Client: My target is a DUF2604 domain-containing protein from Alphaproteobacteria, possibly one domain of it: MSDKSNHKKGDDHGDGGDKKVDLTLVVSSTEVTVKAKLEDTLLEVAEIALKKSENLGRPVADWVLRKEDGEELDLSRTVASYGFNDGDLLSLALKAGVAG

The starting binder is a nanobody: QVQLQESGGGLVQAGGSLRLSCAASGSLDNIFFEGWYRQAPGKQRELVAAIGFRGSTFYANSVKGRFTISRDNAANTVYLQMNSLKPEDTAVYYCNVKELLEDDSLSSYWGQGTQVTVSS

Backbone model:
């Protein structure tokens, strides 16, 4: 949240790596927060969420990440490409038939 | 301080193969991700392939079955083998390594990129 006119600007730094969004992920029944850089992909978001919720037994490829409206998200895309806001809620659930 | 150097890019005909290498200098204590991203002109950067936490691999749908990521621990190098290349694979390819920090956020290291151009 910018609250001042003096944004950080690194003279020799890249400017795309500083911006973050807080995403809330419901991993099966466990809610976790991921502080994601806009340049991170949804793969990274999902992996952090799986680690934080201790869902360590299956590879990320067995899971589906969705927005509240049910839209399935592409893990290869960046956080920036979806335009999330702080506190946006996502779900991460095992693909049908995998949980067996 | 870690530095990443990509190599192996170039011009290739459709159907051809290239192997990208990403050599790391320095050391990282808590590697969480190693991966390859690509960015075509006017497009957003996208993940191509990654080796994630605990060593599992991930591939974008557009490259699955054609590209293979691997790691040589002795050489501290990550490879991307690209087979059956298509013109839509044309992009600058970037190596990326992410370190997991104590607050569970990620700190990134990026290479400078290597151009891959696939002609029809």
């Amino acid at each position: 949240m910018s609250d001042k006119s003096n944004h950080k600007k690194g003279d020799d730094h890249g400017d795309g790596g500083d911006k973050k969004v807080d995403l809330t992920l419901v991993v099966s029944s466990t809610e976790v927060t991921v502080k994601a850089k806009l340049e991170d992909t949804l793969l990274e978001v999902a992996e952090i969420a799986l680690k934080k919720s201790e869902n360590l037994g299956r590879p990320v490829a067995d899971w589906v990440l969705r927005k509240e409206d049910g839209e399935e998200l592409d893990l290869s895309r960046t956080v920036a490409s979806y335009g999330f806001n702080d506190g946006d809620l996502l779900s991460l659930a095992l693909k049908a038939g995998v949980a067996g | 301080q870690v530095q990443l150097q990509e190599s192996g890019g170039g011009l290739v005909q459709a159907g051809g193969s290239l192997r990208l290498s990403c050599a790391a200098s320095g050391s990282l204590d808590n590697i969480f991700f190693e991966g390859w991203y690509r960015q075509a002109p006017g497009k957003q950067r996208e993940l191509v392939a990654a080796i994630g936490f605990r060593g599992s691999t991930f591939y974008a749908n557009s490259v699955k079955g054609r590209f293979t990521i691997s790691r040589d621990n002795a050489a501290n190098t990550v490879y991307l083998q690209m087979n059956s290349l298509k013109p839509e694979d044309t992009a600058v390819y970037y190596c990326n390594v992410k370190e997991l920090l104590e607050d569970d956020s990620l700190s990134s290291y990026w290479g400078q990129g290597t151009q891959v151009t696939v002609s029809s």

How does it sit?

Consultant: The structures and binding outcomes here are predictions, with no measurements behind them. Numbering runs sequentially along each chain. The binder's F32 and F33 in CDR1 cover a target helix carrying L43, E44, E47, I48 and K51. CDR2 reaches the target's loop residues L56, L75 and S76, while CDR3 and framework Y37 meet at target E44.

Client: The first trial swaps F to L at position 32 and G to H at position 52. F32 rests on target E47, I48 and K51; G52 grazes E47.

Consultant: Predicted affinity falls, so the starting design remains the reference, our best so far. No reliable pose emerges, and neither swap can be blamed alone.

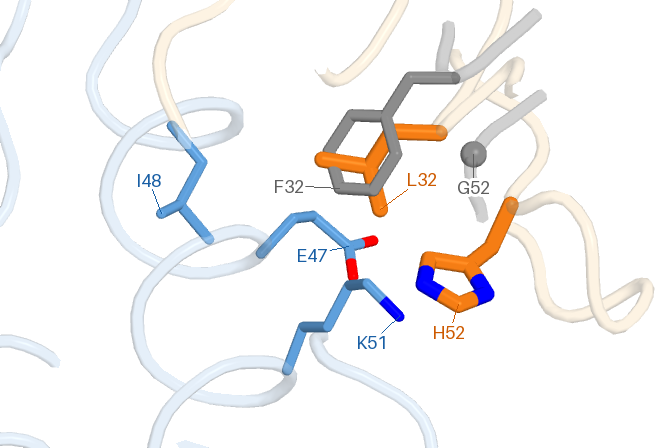
F to L at position 32 and G to H at position 52, with old side chains gray, new ones orange and target E47, I48 and K51 blue. The close-ups each come from a single predicted structure, whose polar contacts are dashed; the discussion ignores those that don't recur across predictions.

Client: What about K to L at position 98, in CDR3? The lysine forms a salt bridge with target E44.

Consultant: That is predicted to be deleterious. The binder's placement is uncertain, but leucine cannot pair with an acid, a likely cost.

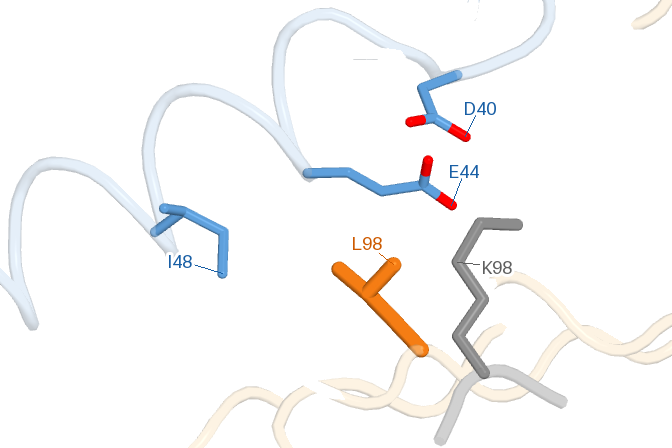
K to L at position 98, with target D40, E44 and I48.

Client: Next come F to Y at position 53, against target K51, and S to T at position 105, which has no stable partner.

Consultant: Predicted affinity rises, and both swaps enter the reference. Y53 in CDR2 stays against K51, while T105 in CDR3 reaches target K20 and K35. Threonine's extra methyl may help, though the trial cannot separate the two swaps.

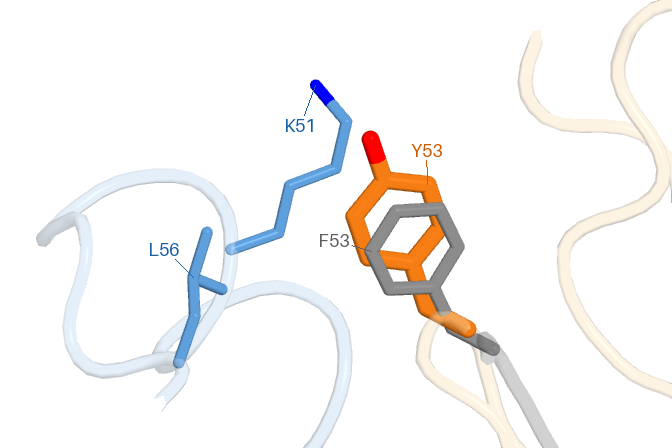
F to Y at position 53, with target K51 and L56.

Client: And F to W at position 33, where the ring lies over target L43, E44 and E47?

Consultant: Predicted binding is reduced. There is no dependable pose, but the larger ring may not fit against the helix.

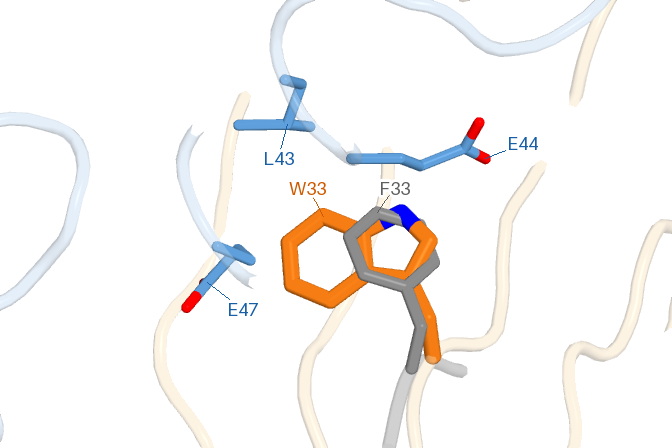
F to W at position 33, with target L43, E44 and E47.

Client: Take L to Q at position 106. This CDR3 leucine touches target E44 and I48, and its backbone hydrogen-bonds to K37.

Consultant: Predicted affinity falls sharply, with no trustworthy pose. A neutral polar amide is probably a poor cover for the target's nonpolar I48.

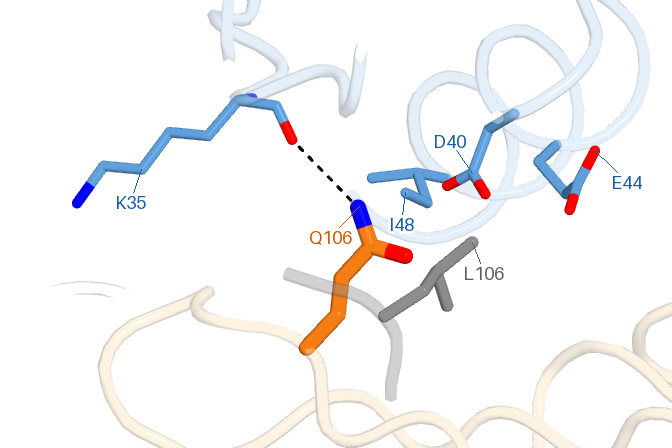
L to Q at position 106, with target K35, D40, E44 and I48.

Client: How about S to D at position 56, in CDR2? The serine hydrogen-bonds to target E47.

Consultant: Predicted binding is improved, and D56 joins the reference. It lies against target P59 and hydrogen-bonds to the backbone of V60, which apparently outweighs sitting near the like-charged E47.

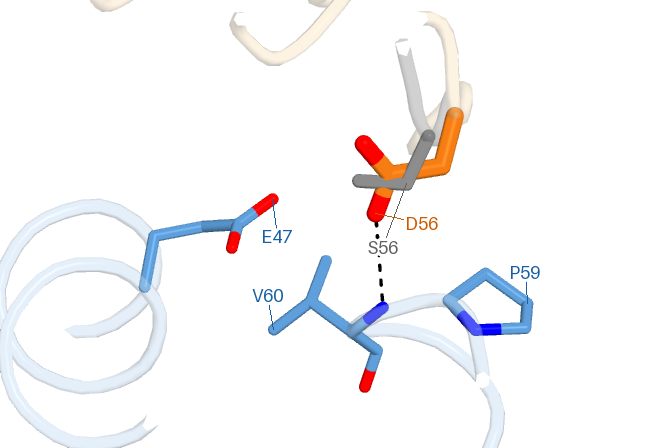
S to D at position 56, with target E47, P59 and V60.

Client: And S to T at position 107, where CDR3 only brushes target K37?

Consultant: The swap is predicted to be neutral and is not kept. Threonine's contact is just as marginal, so its methyl seems to add little.

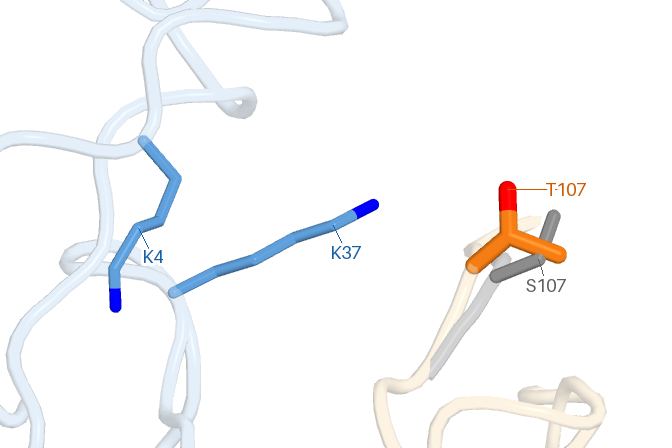
S to T at position 107, with target K4 and K37.

Client: Consider L to G at position 106, removing the side chain that meets target E44 and I48.

Consultant: This is expected to be a much weaker binder. The backbone bond to target K37 survives, and binder D104 gains one to the backbone of K35, but glycine leaves the leucine's place empty. That probably loosens the neighbours too: F32 loses target K51, and T105 loses K20 and K35.

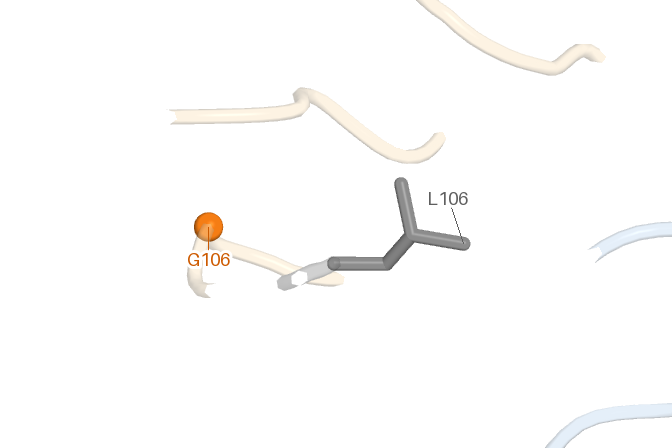
L to G at position 106, with the old binder laid onto the new pose and no target residue near enough to draw.

Client: What of Y to W at position 109, where CDR3 leans on target K8?

Consultant: Predicted binding is unchanged, and Y109 stays. Tryptophan finds no lasting partner, suggesting that the K8 contact matters little.

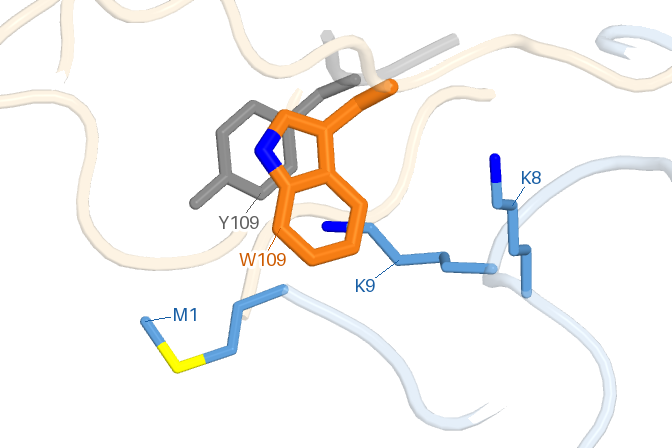
Y to W at position 109, with target M1, K8 and K9.

Client: Next is R to I at position 54. This CDR2 arginine pairs with target E47, rests on L56 and hydrogen-bonds to the backbones of L56 and R58.

Consultant: Predicted affinity holds about level, and the reference keeps R54. Isoleucine retains only the packing against L56. The pose shifts: F33 leaves target E47, while Y53 reaches L56 and D104 reaches K52, perhaps compensating.

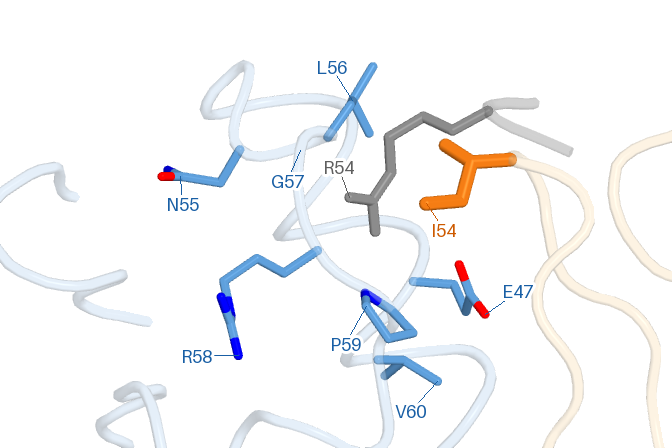
R to I at position 54, with target E47 and N55 through V60.

Client: And F to I at position 33, replacing the ring over target L43, E44 and E47?

Consultant: Predicted affinity increases greatly, making this the reference. I33 touches E44 and E47 but no longer L43. The contacts alone do not explain the gain; a compact nonpolar group may simply fit the helix better.

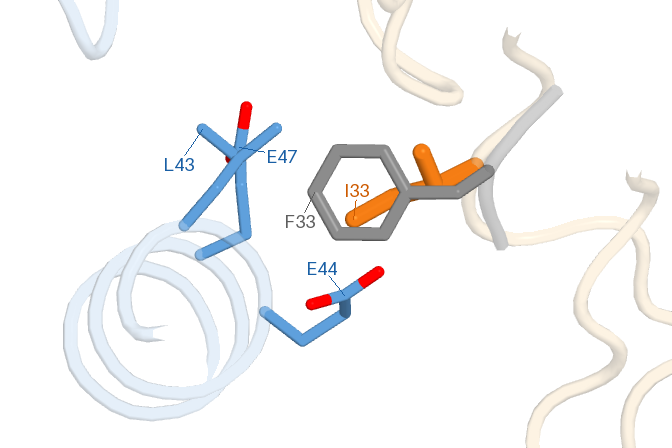
F to I at position 33, with target L43, E44 and E47.

Client: What about Y to F at position 53 with F to Y at position 58? Y53 meets target K51, and F58, also in CDR2, covers L43, L75 and S76.

Consultant: Together they are predicted to be deleterious. F53 adds target E47 and L56, Y58 adds V60, and framework L47 trades target T41 for a backbone bond with S76. These contacts offer no clear cause, and neither swap is isolated.

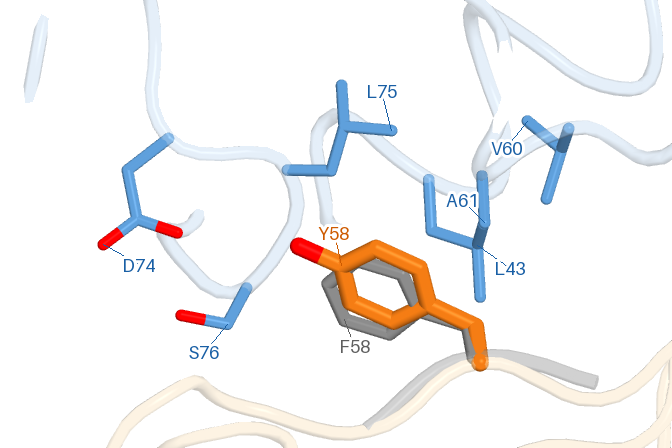
F to Y at position 58, with target L43, V60, L75 and S76.

Client: Take I to F at position 33 with D to G at position 104. I33 touches target E44 and E47; D104 in CDR3 skims K35, I48 and K52.

Consultant: Predicted affinity decreases. F33 regains target L43, and G104 remains marginal. The ring is the likelier cause, given the earlier trial that changed only that residue to isoleucine.

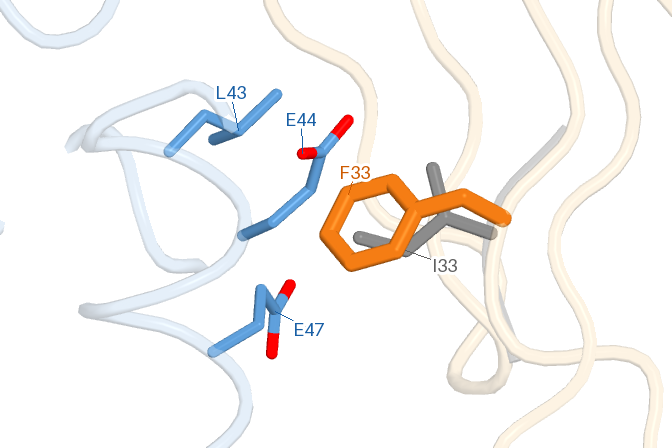
I to F at position 33, with target L43, E44 and E47.

Client: How does L to R at position 106 fare, where leucine lies against target E44 and I48?

Consultant: Predicted binding is essentially unchanged, so L106 stays. Arginine still covers I48, forms salt bridges with target D40 and E44, and bonds to the backbone of K35. Those gains may balance the losses, which include the hydrogen bond from binder Y37 to E44.

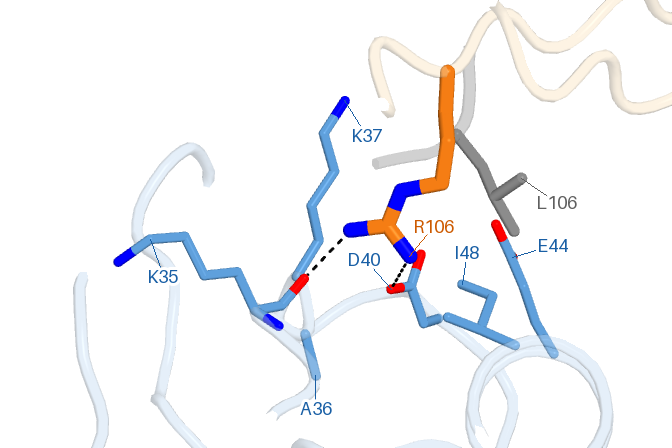
L to R at position 106, with target K35, D40, E44 and I48.

Client: And R to L at position 54 with F to Y at position 58? R54 engages target E47, L56 and R58; F58 covers L43, L75 and S76.

Consultant: Predicted binding is reduced. L54 keeps only target L56, Y58 exchanges S76 for V60 and A61, and binder L47 again loses T41. Tyrosine is suspect, since both trials containing Y58 lose ground, but it is never tried alone.

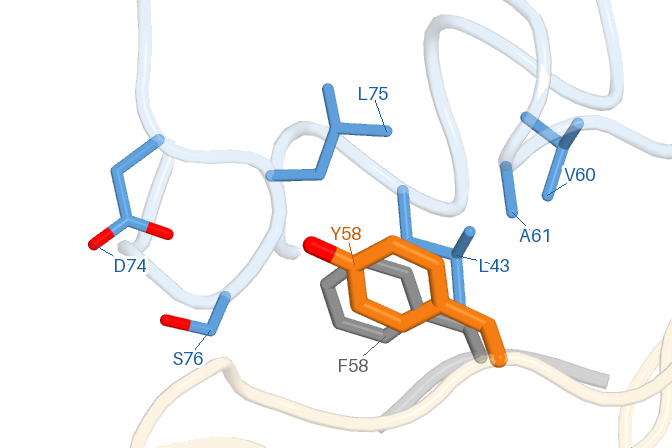
F to Y at position 58, with target L43, V60, A61, L75 and S76.

Client: Next are A to G at position 50, which grazes target L43, and F to M at position 58, over L43, L75 and S76.

Consultant: The pair is predicted to be neutral and is not kept. Methionine reaches the same residues and G50 stays marginal, while I33 gains target L43 and D56 gains V60. A flexible nonpolar chain can apparently replace the ring, at least alongside G50.

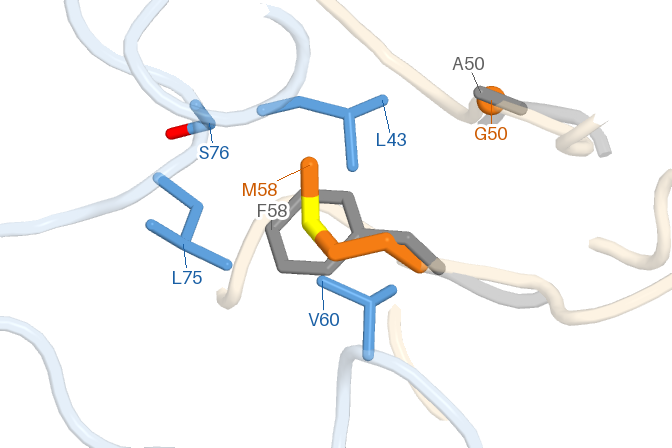
F to M at position 58 and A to G at position 50, with target L43, V60, L75 and S76.

Client: What about G to Y at position 52 and D to Y at position 56? Both sit near target E47, and D56 contacts P59 and V60.

Consultant: Predicted affinity decreases steeply. Y52 meets target L43, E47 and V60 and takes over the bond to the V60 backbone. Y56 lies on R58 and P59, and binder Y53 loses K51. Two added rings may crowd CDR2, though their separate effects are unknown.

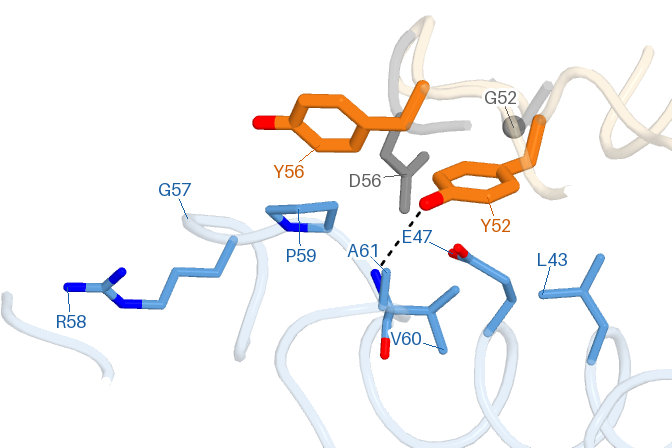
D to Y at position 56 and G to Y at position 52, with target L43, E47, R58, P59 and V60.

Client: And I to K at position 33, where isoleucine faces target E44 and E47?

Consultant: That is expected to be a far weaker binder. Lysine touches target L43, E44 and E47 and pairs with E44, but R54 loses its salt bridge to E47 and F32 loses K51. Burying another charge where binder K98 already serves E44 probably costs more than it returns.

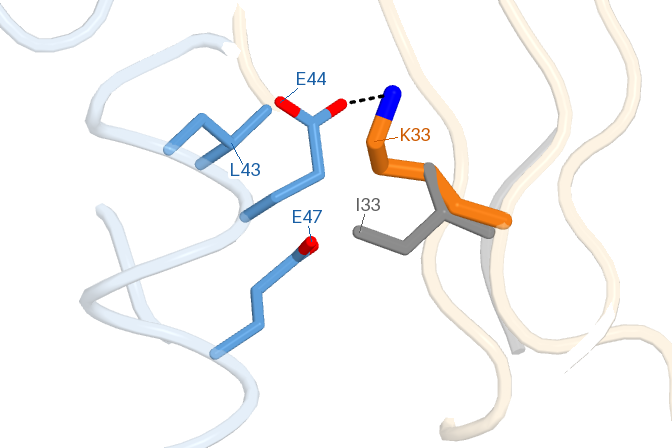
I to K at position 33, with target L43, E44 and E47.

Client: Which design is best overall?

Consultant: The one carrying I33, Y53, D56 and T105, with a confidently modelled interface and predicted binding far above the start: QVQLQESGGGLVQAGGSLRLSCAASGSLDNIFIEGWYRQAPGKQRELVAAIGYRGDTFYANSVKGRFTISRDNAANTVYLQMNSLKPEDTAVYYCNVKELLEDDTLSSYWGQGTQVTVSS

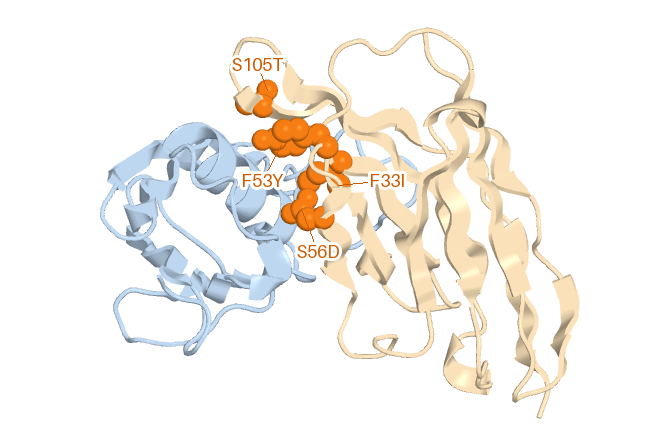
The final complex, with the target pale blue, the binder pale orange and the side chains that differ from the start as orange spheres.

Client: So what does this target want from a binder?

Consultant: The predictions favor nonpolar cover for its helix, despite the charges there: binder F32, a compact isoleucine at 33, and leucine at 106 over target I48, where arginine is tolerated. They favor K98 paired with target E44, D56 against the backbone of target V60, and a nonpolar residue at 58 over target L43 and L75. Y53 and T105 help as a pair, while the single swaps at 54, 107 and 109 make little difference.

They argue against rings or lysine at 33, leucine at 98, and glycine or glutamine at 106. Bulk at 52 and 56 and tyrosine at 58 also look unfavorable, though that evidence comes only from combined swaps.